A lysine at the end of a helix stands out on this part of the target, a GGDEF domain-containing protein from Pseudomonadota. Beside it lie proline-rich loops and a stretch bearing glutamates and a histidine. The binder is a nanobody, numbered sequentially along its chain rather than by an antibody scheme. All structures and changes in binding described here come from computation, not measurement.

Target: ARQKAEAYLEFLGKHDPLTKLYNRSFYNDEMNRLERKGPHPVTVLVGDLNGLKQANDQLGHAAGDDLLRRIGEVLGEAVKAPFTAARIGGDEFAVLMPASEEHEAESLMADIAALIEANNQFYPGLPLSLSIGAATERAGERLEATINRADARMYEAKRLYYAEPALDRRHDSPPM

Starting nanobody: EVQLVESGGGLVQAGGSLRLSCVASGIDISNTAMAWYRQPPGNERDWVATITRRGTYYADSVKGRFTVSRDNAKNTLYLQMNSLEPEDTATYYCWDVGRKIWGQGTLVTVSS

Predicted complex (target, then binder):
Amino acid sequence: ARQKAEAYLEFLGKHDPLTKLYNRSFYNDEMNRLERKGPHPVTVLVGDLNGLKQANDQLGHAAGDDLLRRIGEVLGEAVKAPFTAARIGGDEFAVLMPASEEHEAESLMADIAALIEANNQFYPGLPLSLSIGAATERAGERLEATINRADARMYEAKRLYYAEPALDRRHDSPPM
Amino acid sequence: EVQLVESGGGLVQAGGSLRLSCVASGIDISNTAMAWYRQPPGNERDWVATITRRGTYYADSVKGRFTVSRDNAKNTLYLQMNSLEPEDTATYYCWDVGRKIWGQGTLVTVSS
């Protein structure tokens, strides 16, 4: 019993208990380690889970928690060592990709999209949707600046999602 | 069984050159991210160079002097080290980034 409690406490030190992804503290430590020790170049992917606030507000926190568990499944399956997937905020996620360039991020984004689609077909609840941006560090650049570019690209994807979400879904749905 | 085995280290005078090899067995290192690290005596391992499917990348301290390459037919990673300086003295390790596998290292000593 004490060994199981100690193992679980070690898990909580590194992971988000809802999504099972790494937590923000681990993410920050790993980011600092990659900045100092590489292997460079590092590519960063940042994601924002669309519609989480609305799910919580309209359908309750259990519905929002289900969306978070499901995105944790998707990212946990898509992201393999040596990459690190973390929940860094309430609806924010990041992937740190050592020794990688934008092509690897594009490949991972495609894998994530395919897994989201499969997850949406498997679960009858609210659809998962994730806005994603990625960036690769440039020569002489601090990773903070790389993350800011990934954030900007993620926010552009988020803008496009909220500008046309009903139109795209209505056009793809059968008529009533 | 998976192994990375470095060779080619030795004693060299400043200004000289060496080529290090890292032979992989039990895994295929073509098209994977591989890196060279070095550990100076009494210090931590430091990143030296990366080779990916798309390019090569170098720490500022070795840029222009070192070249990383690989020979896929021989499943071997190389580090060509030119214009060696005493501060390049270290044990050099190859690293398979995806699999998190270190080689055993090869010692390079650069005398003044």

In the starting model, the nanobody's framework surrounds the target's K37. Binder E44 and D46 form salt bridges with it, Y37 hydrogen-bonds to its backbone, and the backbone of R45 adds a hydrogen bond. Nearby, binder W47 rests against target P39 and H40. CDR2 reaches target H40, P41, A99, E101 and H103, while CDR3 meets P39, P82 and A99. Every replacement is made in the binder, and each step is compared with the current lead, initially this starting design.

Step 1 combines T50Q and G55S in CDR2 with G98E in CDR3, and is computed to be strongly unfavorable. In the lead, T50 hydrogen-bonds to the backbone of target H40 and touches A99, while the glycines only graze target E101 and P82. The variant cannot be placed reliably, so its contacts are unknown. All three side chains grow, which may crowd the interface, but none can be singled out.

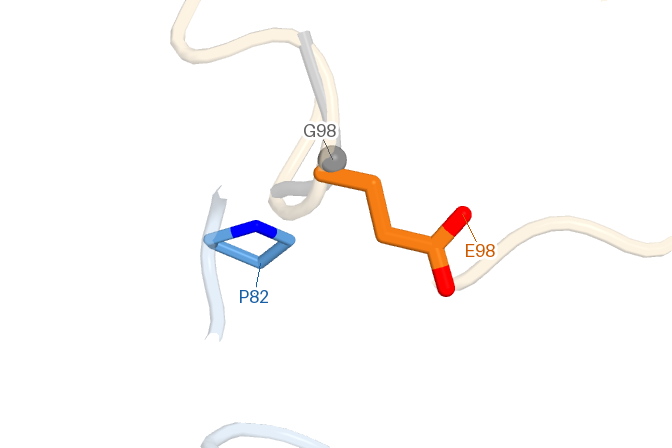
G98E near target P82, laid onto the earlier design's pose, with the old side chain gray, the new one orange and target residues blue. Only one of the repeated predictions is pictured each time, with dashes for its possible hydrogen bonds; some don't hold up in repeat predictions, and the text doesn't count them.

Step 2, with R54L, Y57I and G98A, is also computed to be highly unfavorable. Binder R54 lies against target H103 and hydrogen-bonds to it, and Y57 covers target P41 and E101, with a hydrogen bond to the latter. Leucine and isoleucine side chains cannot make such bonds. That is a possible cause, though no dependable pose emerges to check it.

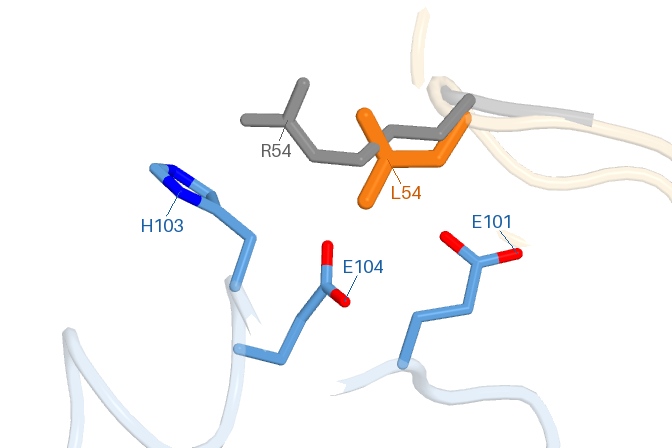
R54L overlaid on the earlier pose, with target E101, H103 and E104.

In step 3, T52I alone is computed to be very unfavorable. This CDR2 threonine hydrogen-bonds to target E101. Isoleucine keeps the branched shape but is larger and has no hydroxyl, and the binder's placement becomes uncertain. A nonpolar group probably makes a poor neighbor for the carboxylate.

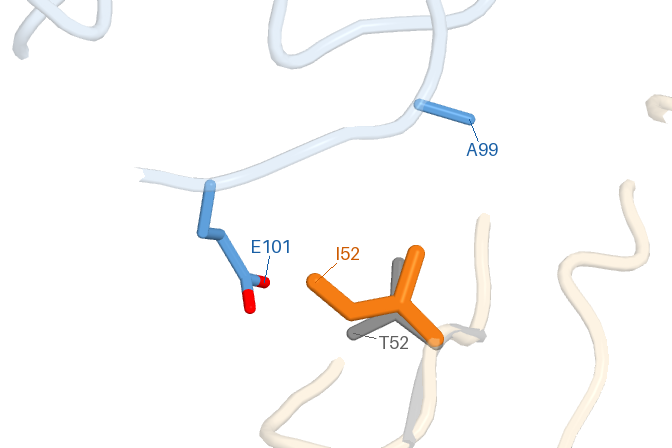
T52I overlaid on the earlier pose, beside target A99 and E101.

Step 4 brings T50H, T52N and R54L, for a computed effect that is strongly unfavorable. The original residues hydrogen-bond to target H40, E101 and H103, respectively. Histidine and asparagine can form hydrogen bonds too, but their different reach may not suit these partners. Without a trustworthy pose, this remains an inference.

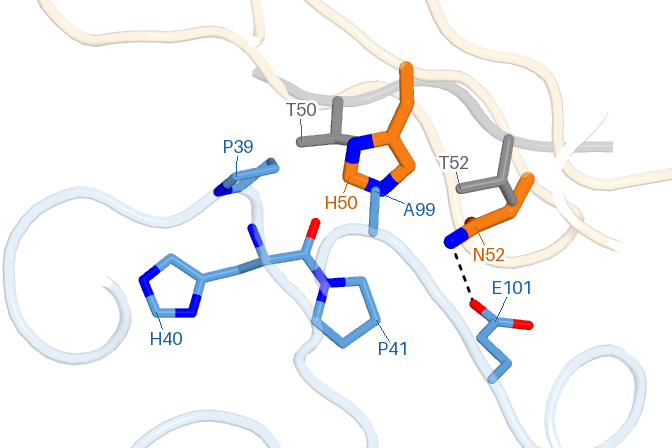
T50H and T52N among target P39, H40, P41, A99 and E101.

T52E, V97N and K100F make up step 5, which is computed to be deeply unfavorable. Binder V97 sits in a nonpolar patch of target P39, P82 and A99, and K100 just brushes P82. No reliable complex results. Asparagine would bring a polar amide into that patch, and glutamate at 52 would face the like charge of target E101, so either could contribute.

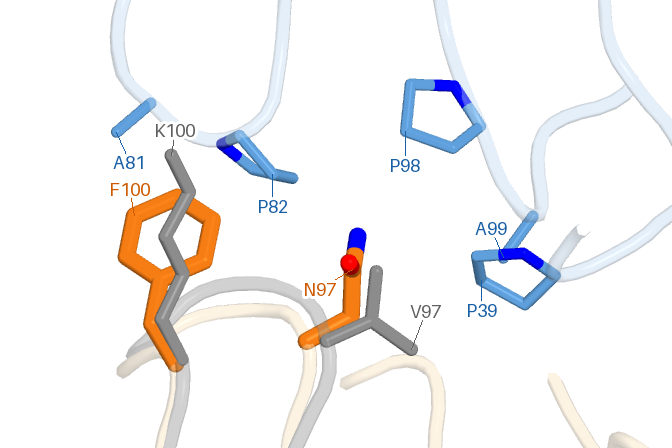
V97N and K100F overlaid on the earlier pose, near target P39, A81, P82 and A99.

For step 6, the pairing of T52S and Y57L is computed to be far less favorable than the lead, and its pose is unresolved. Both original residues hydrogen-bond to target E101. Serine keeps a hydroxyl but gives up a methyl group, while leucine lacks both the hydroxyl and the ring that covers target P41. A hydroxyl at 52 is apparently not enough in this combination.

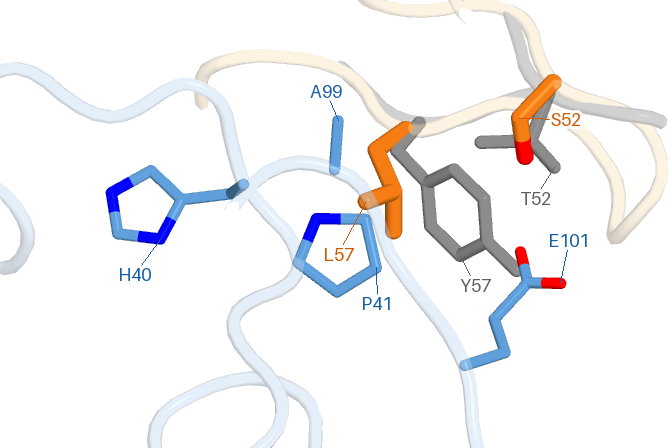
Y57L and T52S overlaid on the earlier pose, with target H40, P41, A99 and E101.

Step 7 tries R54D, Y57F and G98L and is computed to be sharply unfavorable. Phenylalanine retains the ring of Y57 but cannot hydrogen-bond to target E101. Aspartate replaces the arginine that met target H103, putting a negative charge near the target's glutamates. The pose is too uncertain to separate these effects from the added bulk near target P82.

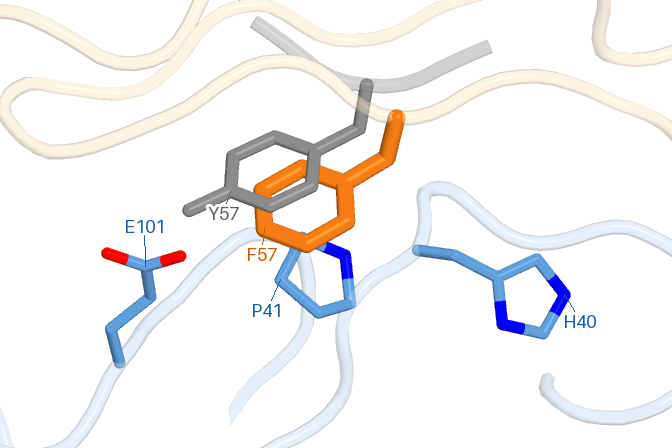
Y57F beside target H40, P41 and E101.

With R54K, Y57V and W95I, step 8 is likewise computed to be very unfavorable and yields no credible placement. Lysine preserves the positive charge beside target H103, and the CDR3 residue W95 has only marginal contact with target P39 to lose. Suspicion falls on removing Y57 from target P41 and E101, although the tryptophan could also support the nanobody's own structure.

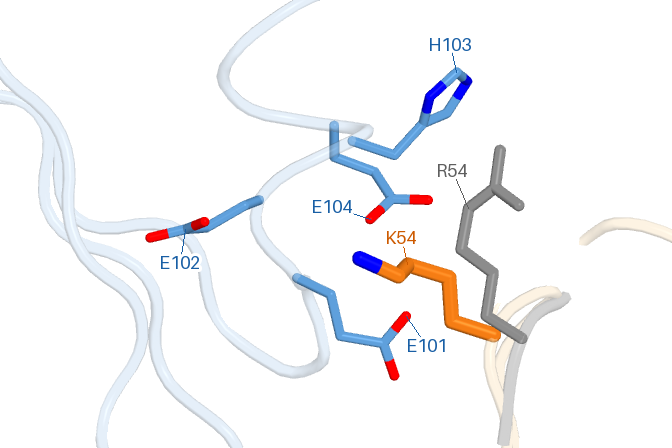
R54K overlaid on the earlier pose, near target E101, E102, H103 and E104.

Step 9, G98V by itself, is computed to be roughly neutral. Valine presses against target P82, which glycine scarcely reaches, and the pose shifts. The rearrangement may offset whatever the new contact offers. The starting design remains the current lead.

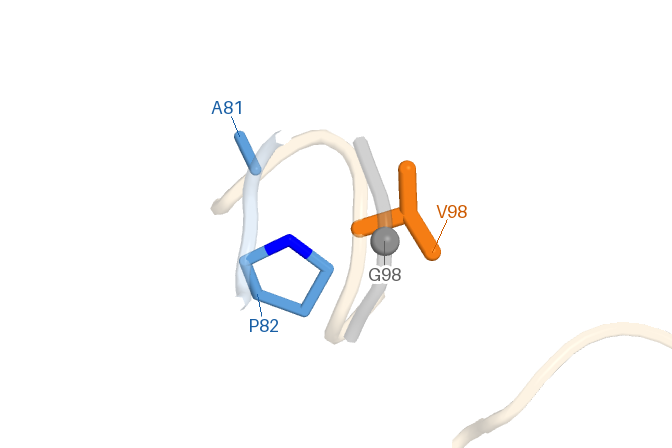
G98V next to target A81 and P82.

In step 10, the single replacement T52K is computed to be strongly unfavorable. Lysine might seem a natural partner for target E101, yet exchanging the threonine's hydrogen bond for a positive charge leaves no convincing pose. Together with T52I, this suggests that the position needs a short polar side chain.

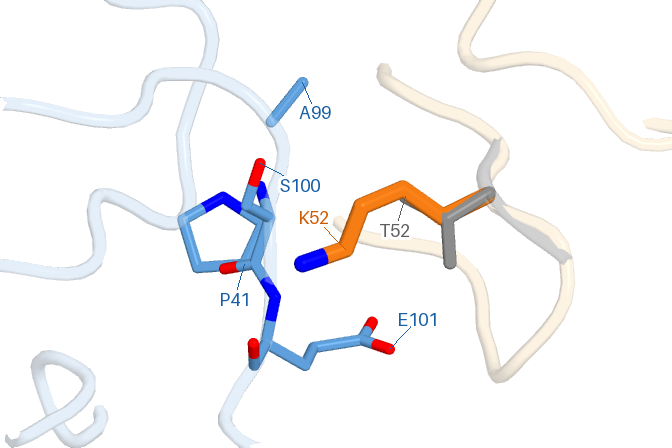
T52K overlaid on the earlier pose, among target P41, A99, S100 and E101.

Step 11 introduces A33P in CDR1, and the change is computed to be favorable. Proline, like the alanine before it, makes only glancing contact with target A99, but binder T52 now nestles against target E101 as well as hydrogen-bonding to it. Proline restricts the backbone, so it may help by settling the neighboring loops. A33P is carried forward in the new lead.

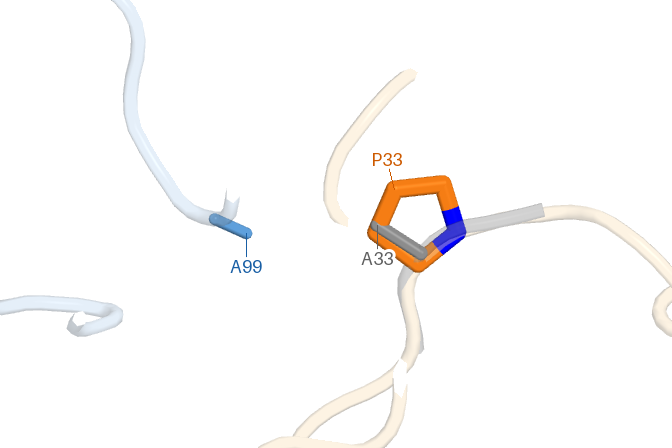
A33P beside target A99.

Adding T52I, R54G and V97Y in step 12 is computed to be highly unfavorable. In the current lead, T52 engages target E101, R54 touches target H103 and forms a salt bridge with E104, and V97 occupies the nonpolar patch. The variant has no dependable pose. T52I was already damaging alone, and tyrosine may be too large for the valine's place, so little can be inferred about R54G.

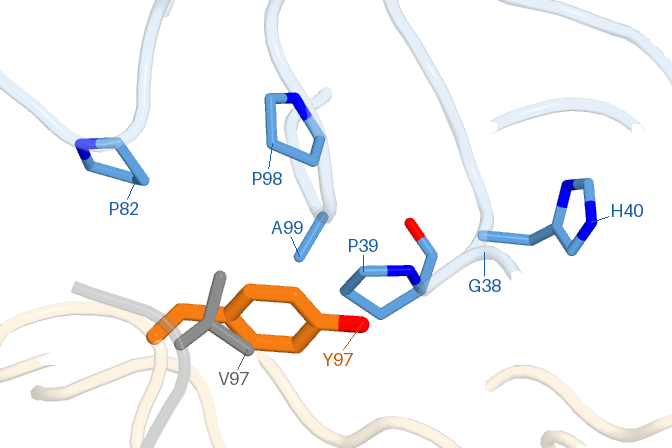
V97Y overlaid on the earlier pose, near target P39, H40, P82 and A99.

Step 13 pairs R54G with G98N and is computed to be favorable. Glycine gives up the arginine's contacts with target H103 and E104 and merely skims E101. Asparagine settles against target P82, while binder V97 loses its contact with that proline. The salt bridge is evidently dispensable here, and glycine may let CDR2 turn more easily, but the credit cannot be divided. Both replacements join the lead.

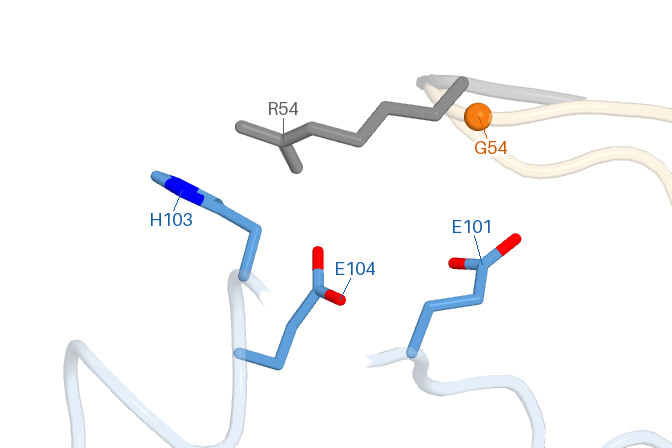
R54G with target E101, H103 and E104.

The computed effect of step 14, comprising D28N, S30R and K100M, is favorable. The CDR1 positions 28 and 30 have no persistent contact with the target before or after. K100 by now rests on target P82, and methionine extends that contact to A81. A flexible, uncharged side chain plausibly suits this nonpolar loop, though the CDR1 changes could act indirectly. All three are kept.

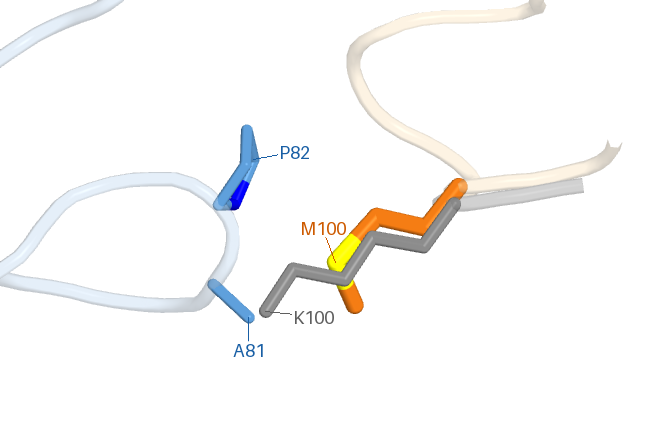
K100M against target A81 and P82.

In step 15, R53N with G54Y is computed to be unfavorable. In the current lead, R53 is the residue that lies along target H103 and hydrogen-bonds to it. The shorter asparagine makes no lasting contact, while the new tyrosine leans on target E101 and H103. This added contact seems not to repay the loss of the arginine or of glycine's backbone freedom.

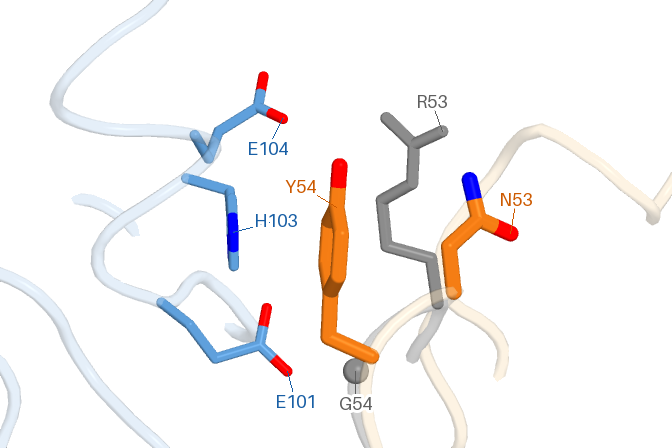
G54Y and R53N near target E101, H103 and E104.

Step 16 makes T52R and G55K, a pair computed to be strongly unfavorable. Arginine leaves the threonine's partner, target E101, for a salt bridge with E104. Lysine forms its own salt bridge with E101, which glycine hardly touched. Meanwhile, framework Y37 loses contact with target P39. The long side chains may disturb how the nanobody sits, at a cost that the new charge pairs do not cover.

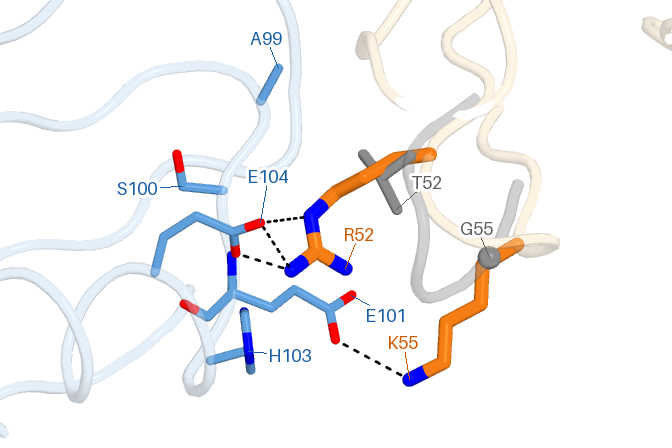
T52R and G55K among target A99, S100, E101, H103 and E104.

A35V, Y57I and N98D form step 17, computed to be very unfavorable. Valine in CDR1 fits more closely against target P39 than alanine did. Isoleucine touches target H40 and P41 but loses the tyrosine's hold on E101, and aspartate drops the asparagine's contact with target P82. Elsewhere, binder P33 moves from target A99 to E104 and T50 picks up A99, while Y37 loses its bond to the target's K37 backbone and V97 leaves target P39. The disruption is widespread and cannot be assigned to one replacement.

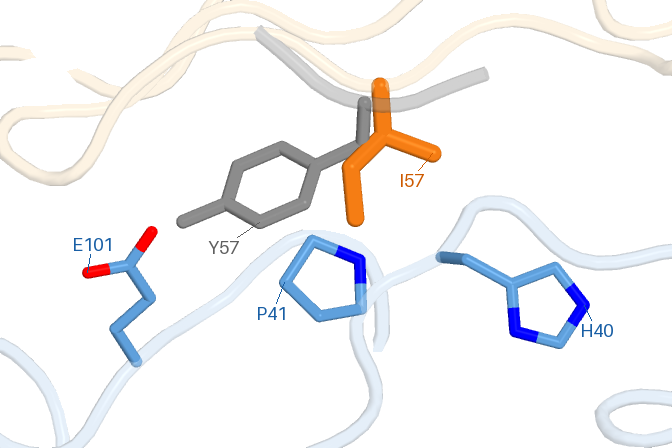
Y57I beside target H40, P41 and E101.

The best design overall is the one from step 14, carrying D28N, S30R, A33P, R54G, G98N and K100M. Its predicted binding is far more favorable than that of the start, and its interface is modelled with confidence.

Final nanobody: EVQLVESGGGLVQAGGSLRLSCVASGINIRNTPMAWYRQPPGNERDWVATITRGGTYYADSVKGRFTVSRDNAKNTLYLQMNSLEPEDTATYYCWDVNRMIWGQGTLVTVSS

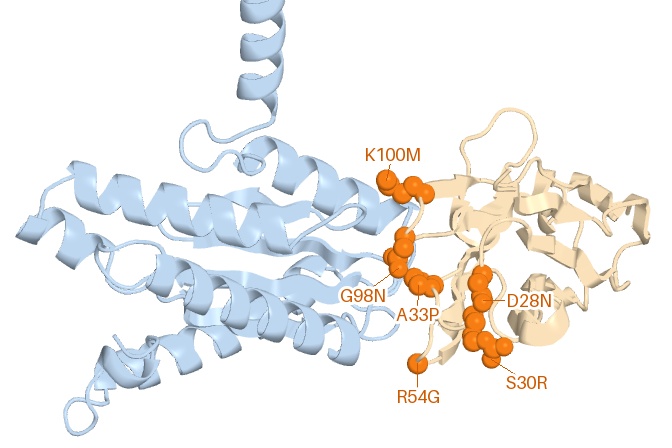
The whole final complex, with the target pale blue, the binder pale orange and side chains that differ from the start as orange spheres.

For this target, the predictions favor a binder that meets K37 with acidic side chains and hydrogen bonds, and covers the adjacent P39 and H40 with aromatic rings. Binder Y37, E44, R45, D46 and W47 supply these contacts, although none was varied. In CDR2, the preferred arrangement has T50 bonding to the target's H40 backbone, a compact T52 and an aromatic Y57 bonding to target E101, and R53 reaching target H103, with glycine at 54. The target's nonpolar P39, A81, P82 and A99 are best matched by uncharged side chains of modest size, here binder P33, V97, N98 and M100.

The predictions argue most directly against hydrophobic or long charged replacements for T52. They also disfavor every combination that alters T50, Y57 or V97, or puts an acid at 98, though those effects were never isolated. Extra salt bridges to the target's glutamates are not expected to help if they come at the expense of the close fit around E101.